# Substitutions in an antibody Fv against a Methylobacterium DUF4926 protein

A loop phenylalanine with glutamates close by on either side was the most distinctive residue of this site on the DUF4926 domain-containing protein from Methylobacterium. Neighbouring strands added leucines and valines, so the antibody Fv faced a mix of acidic and hydrophobic surface. All structures and binding effects here were computed, and none was measured in an experiment.

Target: MSVVAAFARSSPGSPAEIRELDLVRLAVPVRSDAGQDVPAGAVGTVVGIWAGGSGFEVEFSEPFEALATVRSREISDHQPFHG

Starting Fv: VH: QVQLVQSGAEVKKPGASVKVSCKASGYTFEGQIIHWVRQAPGQGLEWMGRIIYSKGITKYAPRLQDRVTMTRDTSTSTVYMELSSLRSEDTAVYYCARLVYSDNRVTYVWGQGTTVTVSS VL: DVVMTQSPLSLPVTLGQPASISCKSSQSLLVFNIENYLNWFQQRPGQSPRRLIYKASTRFSGVPDRFSGSGSGTDFTLKISRVEAEDVGVYYCMQNLQPSRTFGQGTRLEIK

Computed backbone of the complex, before any changes:
């Protein structure tokens, strides 16, 4: 999916939904694919969506790079990607 | 101690392809994100893309996405970057890099670089 | 892509004196009004780049405290309080807000 296609899905009056390239902030710690603990409050970029939009692959960059599977309930906030 | 070892220098003609390897030493790449960055002579750094090793999921710089392919071989703990339809402006040192977390320290590790020269 | 613009591109400095490098991004790097996803890298002659600063102002592990980063949104600064001989090299800002990372052009620091 391109960034342009992701923005095209957002329209006035639609429920907010998390899309690829959106930023998400963790409500709770999650374990990364490499077994690292990514802390609550960490910010990552959505790089994959599954389970009908309730599960996410999230790429974190700080303080270290990690990939983790994150569920909707583990997210405290999200921010649409703006090109 | 973590090290990234890259394949050796390459000389190519325009229109050819090059495939550079990057191998982890002393650990596996499992769950890691491997970046590729190049630097043309006398120029700055250019991010080419990254591969999520465990999943094989890639993201490429838009300028290069039609010509670059990143893959991995889980049996040898190796990632690859292939650049096709080479041009003289692709002459550069190509680096792989990753962030390593060990002993409560975060360390950014770069491979030694692979010089690719594209000439007639 | 987010364009990163550095100034100056060449920075001759007297040993022991401060140095300052500016980086501007074409888009805000501030996330949730809390953190800026801006990095500073150092590349010494003949070496691979190393990360000095992340999140605009946090020193990376093992980086001396004479290096400091500041700024927010689109305007960022790297400062070296007292330049030492080993600080010679090229300094790059880099944004990691987006998966498609981009670097500034680099600033060559030399001892005059």
């Amino acid at each position: 999916m391109s960034v342009v296609a992701a923005f095209a899905r957002s329209s006035p009056g639609s429920p907010a939904e998390i899309r690829e390239l959106d930023l998400v902030r963790l409500a709770v710690p999650v374990r990364s694919d490499a077994g690292q603990d990514v802390p609550a409050g960490a910010v990552g970029t959505v790089v994959g969506i599954w389970a009908g939009g309730s599960g996410f692959e999230v790429e974190f960059s700080e303080p270290f790079e990690a990939l983790a599977t994150v569920r909707s309930r583990e997210i405290s906030d999200h921010q649409p990607f703006h090109g | 101690q973590v090290q990234l070892v890259q394949s050796g220098a390459e000389v190519k003609k325009p229109g050819a392809s090059v495939k550079v390897s990057c191998k982890a030493s002393g650990y596996t790449f499992e769950g890691q994100i491997i970046h590729w960055v190049r630097q043309a002579p006398g120029q700055g750094l250019e991010w080419m893309g990254r591969i999520i090793y465990s999943k094989g999921i890639t993201k490429y710089a838009p300028r290069l996405q039609d010509r670059v392919t990143m893959t991995r071989d889980t049996s040898t703990s190796t990632v690859y970057m292939e650049l096709s339809s080479l041009r003289s402006e692709d002459t550069a040192v190509y680096y792989c890099a990753r962030l390593v977390y060990s002993d409560n320290r975060v360390t950014y590790v770069w491979g030694q670089g692979t010089t690719v020269t594209v000439s007639s | 892509d987010v364009v990163m613009t550095q100034s100056p591109l060449s920075l001759p400095v007297t040993l022991g004196q401060p140095a300052s490098i500016s980086c501007k991004s074409s888009q805000s790097l501030l996330v949730f009004n809390i953190e800026n996803y801006l990095n500073w890298f150092q590349q010494r002659p003949g070496q691979s780049p190393r990360r000095l600063i992340y999140k605009a102002s946090t020193r990376f592990s093992g980086v001396p405290d004479r290096f400091s980063g500041s700024g927010s949104g689109t305007d960022f600064t790297l400062k070296i309080s007292r330049v030492e001989a080993e600080d010679v090299g090229v300094y790059y800002c880099m944004q990691n807000l987006q998966p498609s990372r981009t670097f500034g052009q680099g600033t060559r620091l030399e001892i005059k």

Numbering is sequential along each chain. Antibody residues are marked HC (heavy chain) or LC (light chain), and unmarked residues belong to the target.

## HC Ile33→Phe

HC Ile33, in CDR-H1, rested against Glu59 in the starting design. The prediction flagged phenylalanine here as a possible affinity gain, and the mutant became the running best.

The ring kept Glu59 and also reached Glu65 and Ala66, probably filling space that isoleucine left open. Elsewhere, LC Asn96 gained a backbone hydrogen bond with Ser61 and LC Pro99 met Glu59, while HC Val106 left Phe64.

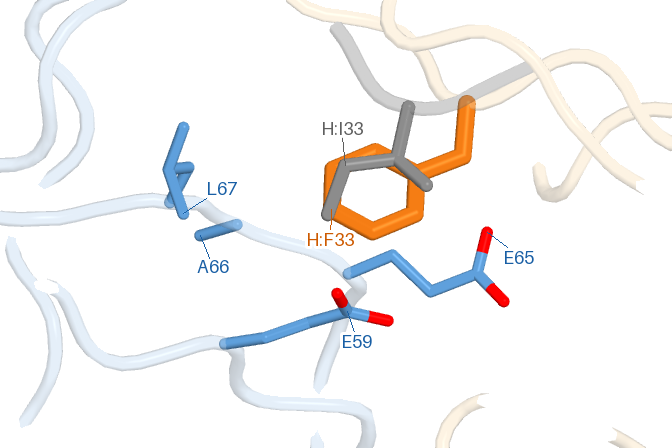
HC Ile33→Phe, with the old side chain in gray, the new one in orange, and target Glu59, Glu65, Ala66 and Leu67 in blue. In every panel, a dashed line is a polar contact in that particular model; the text goes by what most predictions agree on, which may be fewer bonds.

## HC Phe33→Arg

Arginine then replaced the new ring, which lay against Glu59, Glu65 and Ala66. This sequence was predicted to bind far more loosely, so HC Phe33 stayed.

A positive charge near glutamates looked reasonable on paper, but the complex could not be modelled reliably, leaving no contacts to interpret. The position may have been too enclosed for a long, charged side chain.

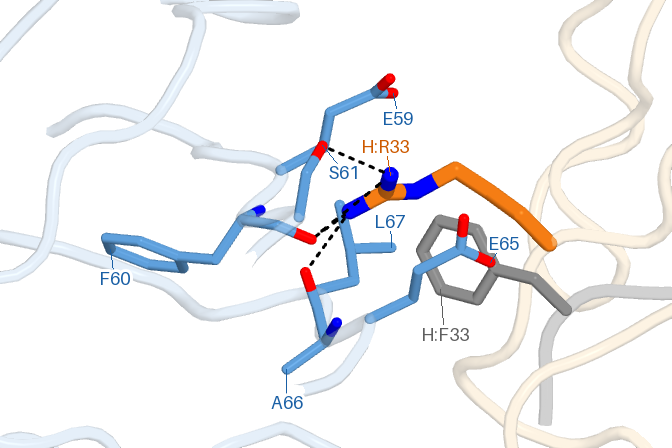
HC Phe33→Arg with target Glu59, Phe60, Ser61, Glu65, Ala66 and Leu67.

## LC Phe32→Ile + LC Arg101→Tyr

LC Phe32, in CDR-L1, nestled among Leu23, Val24, Arg25, Val43, Asp77, His78 and Gln79, while LC Arg101, in CDR-L3, formed a salt bridge with Glu65. Given isoleucine and tyrosine in their places, the model expected diminished binding, and the pair was dropped.

Isoleucine kept a backbone hydrogen bond to Gln79 but packed against only Val43 and Asp77. Tyrosine found no lasting partner, and other CDR-L3 contacts fell away. Either the emptier pocket or the broken salt bridge could have explained the loss.

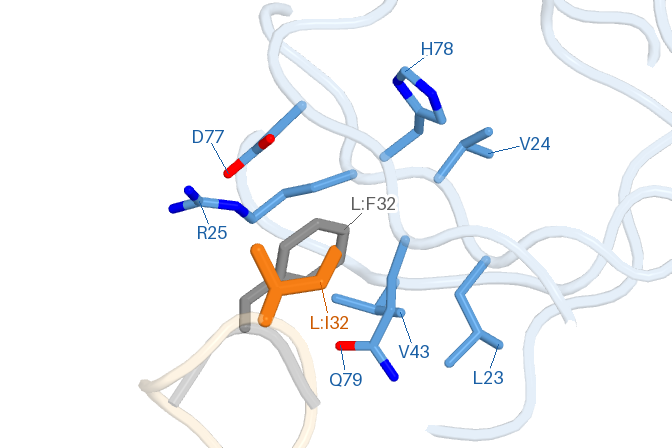
LC Phe32→Ile with target Leu23, Val24, Arg25, Val43, Asp77, His78 and Gln79.

## HC Ile52→Trp

HC Ile52, in CDR-H2, leaned on Leu67. The predicted outcome of tryptophan there was a loss of binding, and isoleucine was retained.

The indole touched Asp33 as well as Leu67, and HC Phe33 also reached Leu67. These added contacts did not explain the result, though the bulky ring may have crowded the site or screened Asp33 from water.

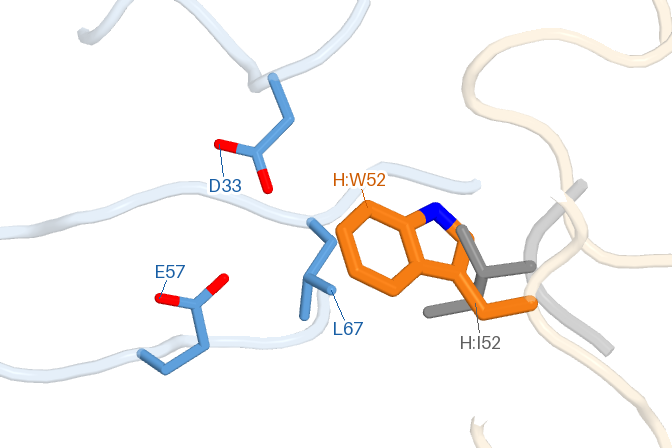
HC Ile52→Trp with target Asp33, Glu57 and Leu67.

## LC Pro99→Leu

LC Pro99, in CDR-L3, sat against Thr45 and Glu59. Its substitution by leucine was flagged as a possible gain in computed affinity and joined the running best.

Leucine touched the same residues, and LC Asn96 lost its backbone hydrogen bond with Ser61, so the contacts offered no clear reason. A branched nonpolar side chain may have fitted more snugly, or removing proline may have relaxed the loop.

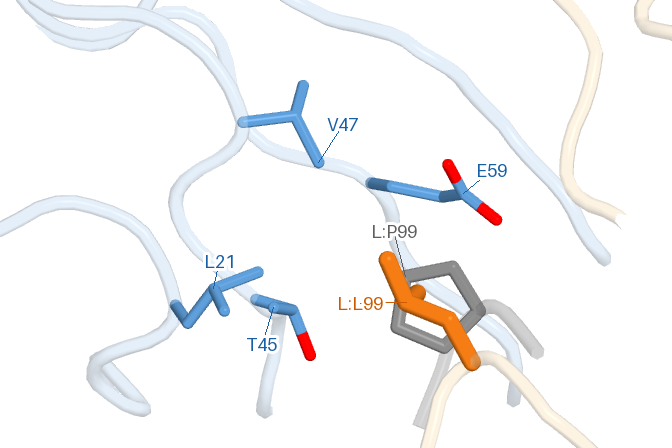
LC Pro99→Leu with target Leu21, Thr45, Val47 and Glu59.

## HC Val106→Phe

HC Val106, in CDR-H3, only grazed Pro63. The sequence containing phenylalanine there was predicted to bind about as tightly as the running best and was not kept.

The new ring settled on Phe64 while HC Tyr101 lost its hold on that residue, so one aromatic contact apparently replaced another.

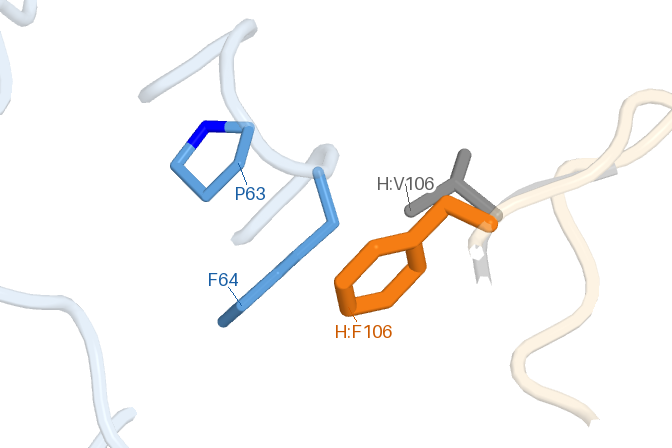
HC Val106→Phe with target Pro63 and Phe64.

## HC Ser102→Gly

HC Ser102, in CDR-H3, had no persistent contact with the target. Given glycine, the model expected essentially unaltered binding, and serine stayed.

Glycine found no partner either, suggesting that this side chain contributed little to the interface.

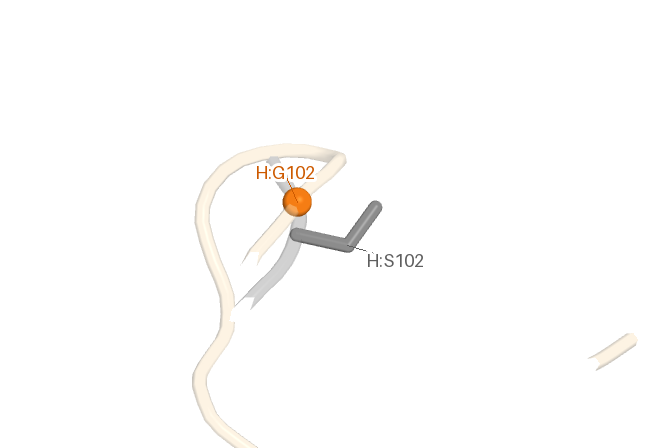
HC Ser102→Gly, with no target residue near enough to draw.

## LC Leu30→Phe + LC Asn96→Asp

LC Leu30, in CDR-L1, brushed Gln79, and LC Asn96, in CDR-L3, hydrogen-bonded to Glu62. The computed outcome of changing them to phenylalanine and aspartate was weaker binding, so neither was carried forward.

The ring did not engage the target, although LC Ile34 picked up Arg25. Aspartate made a backbone hydrogen bond with Ser61 but put its negative charge against Glu62. Trading a hydrogen bond for repulsion was the likelier cause, though neither substitution was tried alone.

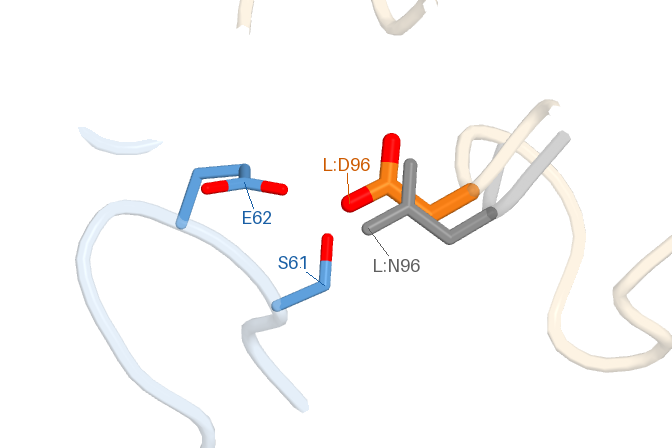
LC Asn96→Asp with target Ser61 and Glu62.

## HC Tyr101→Phe + LC Leu97→Asp

HC Tyr101, in CDR-H3, lay against Phe64, and LC Leu97, in CDR-L3, against Leu23. The prediction flagged the phenylalanine and aspartate pair as a possible large affinity loss, and the running best stood.

Phenylalanine preserved the Phe64 contact, but aspartate let go of Leu23, and LC Leu99 came away from Thr45 and Glu59. Salt bridges shifted too: HC Lys59 paired with Glu59 and LC Glu35 with Arg25, while HC Lys55 lost Asp33. A charge facing hydrophobic surface plausibly unsettled CDR-L3, although the HC substitution could have contributed.

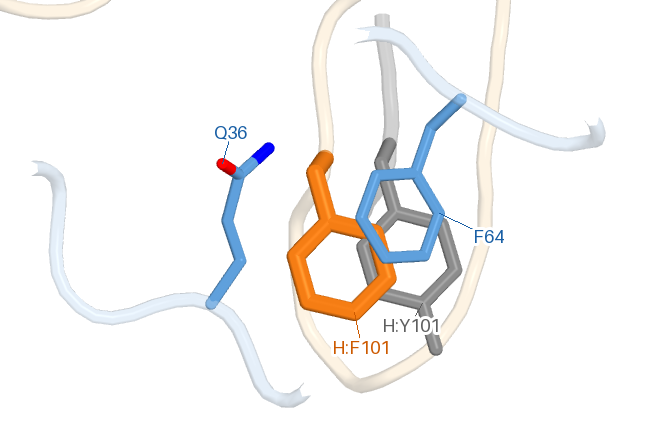
HC Tyr101→Phe with target Gln36 and Phe64.

## LC Leu99→Arg

LC Leu99 covered Thr45 and Glu59. The sequence with arginine there bound more loosely in the prediction, so leucine remained.

Arginine kept both contacts and extended to Val47, but formed no salt bridge with Glu59. It probably paid the cost of partly burying a charge, which leucine avoided.

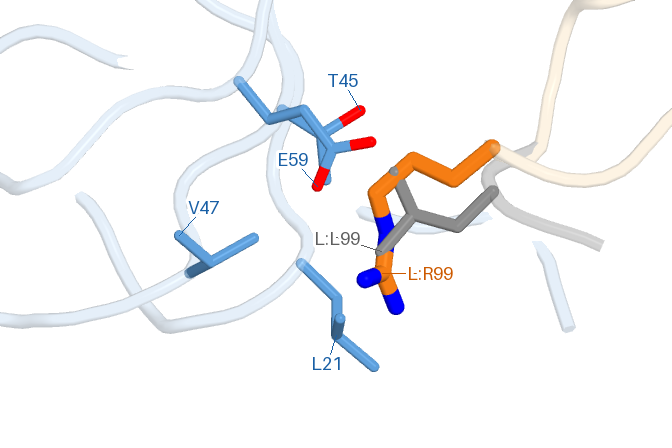
LC Leu99→Arg with target Leu21, Thr45, Val47 and Glu59.

## HC Leu99→Asn + HC Tyr101→Pro

In CDR-H3, HC Leu99 touched Glu65 and HC Tyr101 touched Phe64. Given asparagine and proline respectively, the model expected improved binding, and this mutant became the running best.

Asparagine stayed against Glu65, while proline had no stable target contact, so the contacts alone did not explain the gain. An amide may have been a better neighbour for the glutamate, or proline may have steadied the loop. Neither substitution could be credited separately.

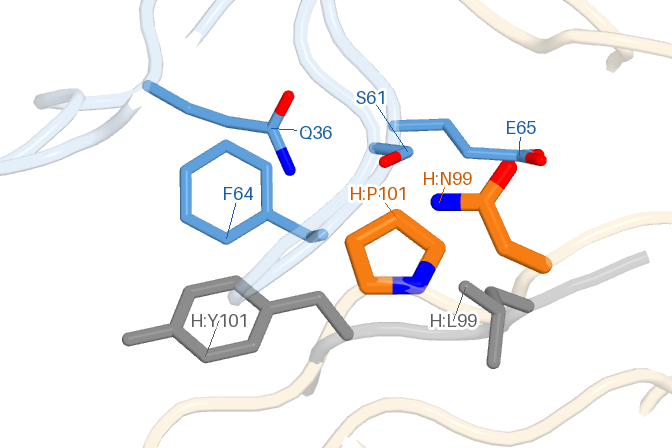
HC Leu99→Asn + HC Tyr101→Pro with target Gln36, Ser61, Phe64 and Glu65.

## HC Tyr53→Phe + HC Thr107→Met

Neither HC Tyr53, in CDR-H2, nor HC Thr107, in CDR-H3, consistently touched the target. The predicted outcome of phenylalanine and methionine there was no real change in binding, and the pair was set aside.

Both replacements also stayed off the target, which probably explained their neutrality.

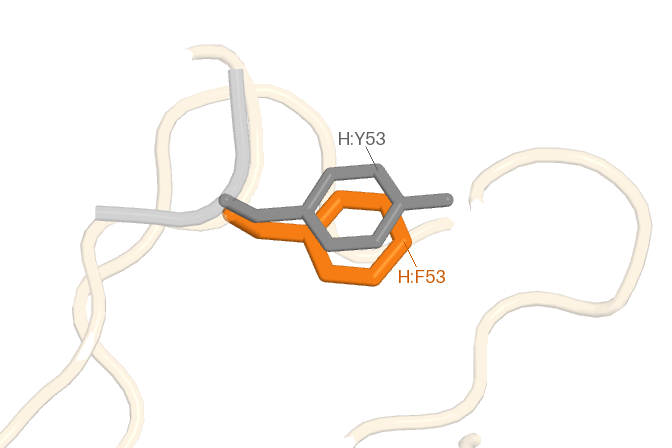
HC Tyr53→Phe, with no target residue within drawing range.

## HC Val100→Thr + HC Ser102→Gly

HC Val100 and HC Ser102, both in CDR-H3, lacked regular target partners. Threonine and glycine in their places were flagged as possibly neutral for predicted affinity and were not adopted.

Threonine remained out of contact and glycine merely skimmed Phe64, seemingly too lightly to matter.

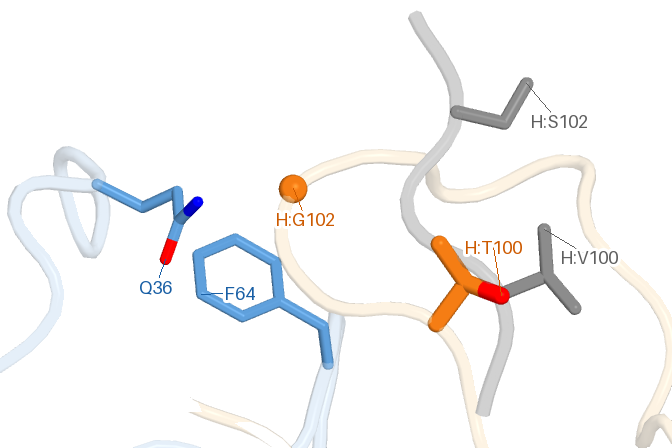
HC Val100→Thr + HC Ser102→Gly with target Gln36 and Phe64, the old binder overlaid on the new pose.

## HC Pro101→Gly

HC Pro101 had no lasting hold on the target. The sequence containing glycine instead was modelled as binding with much the same tightness, and proline stayed.

Glycine lightly touched Pro63 and Phe64. That such a flexible residue did equally well argued against proline's rigidity as the source of the earlier gain.

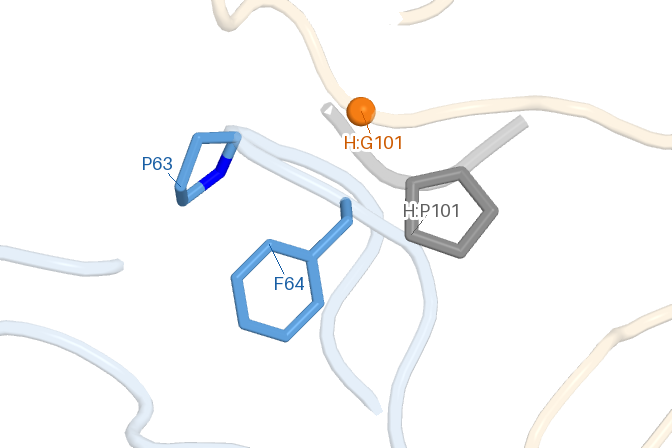
HC Pro101→Gly with target Pro63 and Phe64, the old binder overlaid on the new pose.

## HC Ile52→His + LC Val31→Asp

HC Ile52 contacted Leu67, and LC Val31, in CDR-L1, rested on Leu23 and Val43. With histidine and aspartate at these positions, the model expected weaker binding, and the mutant was discarded.

Histidine kept Leu67, now shared with HC Phe33, and hydrogen-bonded to Asp33, which lost its salt bridge to HC Lys55. Aspartate kept Val43 but lost Leu23. An acid beside Leu23 was again a plausible culprit, though the histidine could not be excluded.

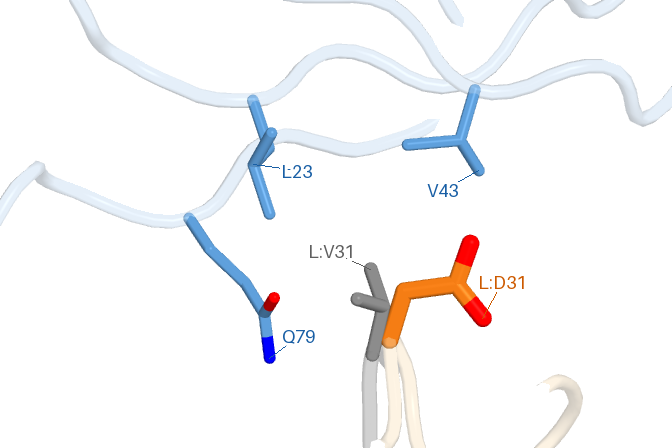
LC Val31→Asp with target Leu23, Val43 and Gln79.

## HC Lys55→Asn

HC Lys55, in CDR-H2, lay against Asp33 and formed a salt bridge with it. The computed outcome of asparagine was little change in binding, so lysine remained.

Asparagine made only glancing contact with Leu67. The lost bridge was apparently worth little, as is common for ion pairs exposed to water.

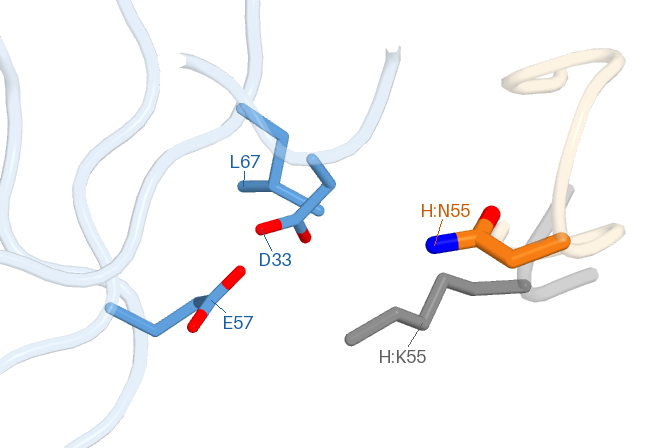
HC Lys55→Asn with target Asp33, Glu57 and Leu67.

## LC Gln98→Gly

LC Gln98, in CDR-L3, rested against Phe81. The prediction flagged glycine as possibly making no difference to affinity, and glutamine was retained.

Glycine only brushed Leu23, Thr45 and Phe81. However, LC Asp1 and LC Gln27 gained hydrogen bonds to the backbones of Gly83 and His82 respectively, perhaps offsetting the lost packing.

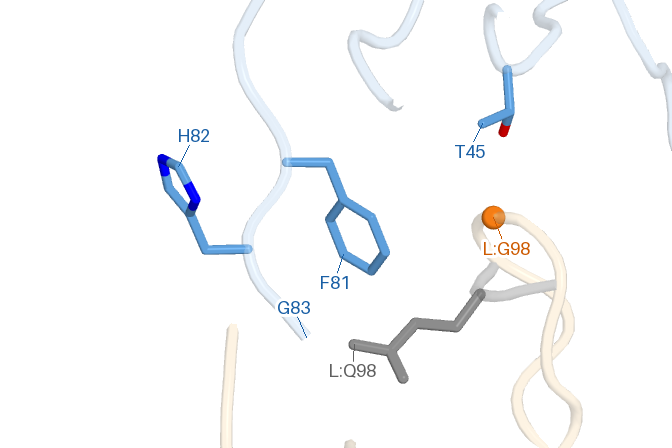
LC Gln98→Gly with target Thr45, Phe81, His82 and Gly83.

## LC Tyr37→Phe

LC Tyr37, in CDR-L1, sat against Glu62. The sequence containing phenylalanine was predicted to bind about equally tightly, leaving the running best unchanged.

The ring kept Glu62 and also touched Val43, suggesting that the hydroxyl was dispensable.

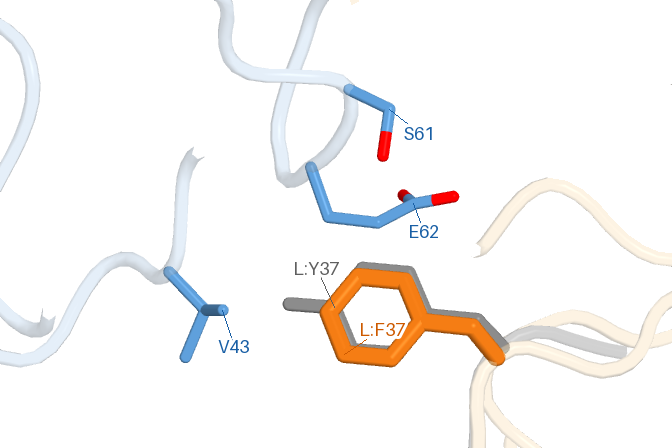
LC Tyr37→Phe with target Val43, Ser61 and Glu62.

## The final design

The overall best carried HC Ile33→Phe + HC Leu99→Asn + HC Tyr101→Pro + LC Pro99→Leu. It was predicted to bind far better than the starting Fv, with moderate confidence in the modelled interface.

Final Fv: VH: QVQLVQSGAEVKKPGASVKVSCKASGYTFEGQFIHWVRQAPGQGLEWMGRIIYSKGITKYAPRLQDRVTMTRDTSTSTVYMELSSLRSEDTAVYYCARNVPSDNRVTYVWGQGTTVTVSS VL: DVVMTQSPLSLPVTLGQPASISCKSSQSLLVFNIENYLNWFQQRPGQSPRRLIYKASTRFSGVPDRFSGSGSGTDFTLKISRVEAEDVGVYYCMQNLQLSRTFGQGTRLEIK

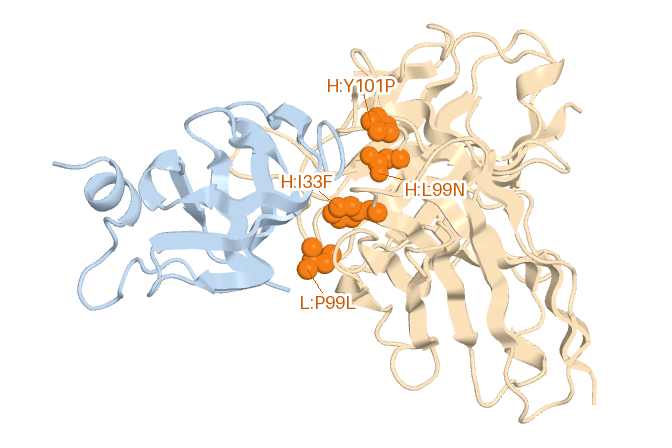
The whole final complex, with the target in pale blue, the binder in pale orange and the side chains that differ from the start as orange spheres.

## What this target wanted from a binder

The predictions favored nonpolar side chains over the target's strands: phenylalanine at HC 33 across Glu59 and Ala66, leucine at LC 99 on Thr45 and Glu59, and a compact isoleucine at HC 52 on Leu67. LC Val31, LC Phe32 and LC Leu97 covered the patch around Leu23. Every mutant that altered one of those three fared worse, although each carried a second substitution.

The glutamates appeared best served by hydrogen-bond donors and well-placed positive charges. HC Arg50 paired with Glu59, LC Arg51 and LC Asn96 with Glu62, and HC His35 and LC Arg101 with Glu65. Asparagine at HC 99, also beside Glu65, was favored together with proline or glycine at HC 101. Phe64, for all its prominence, needed no aromatic partner, and substitutions at HC 53, 55, 100, 102, 106 and 107 or LC 37 and 98 made little predicted difference.

The predictions argued against arginine at HC 33 or LC 99, despite the nearby acids, and against tryptophan at HC 52. The paired mutants more tentatively warned against shrinking LC Phe32, removing the charge of LC Arg101, or placing aspartate opposite Leu23 or Glu62.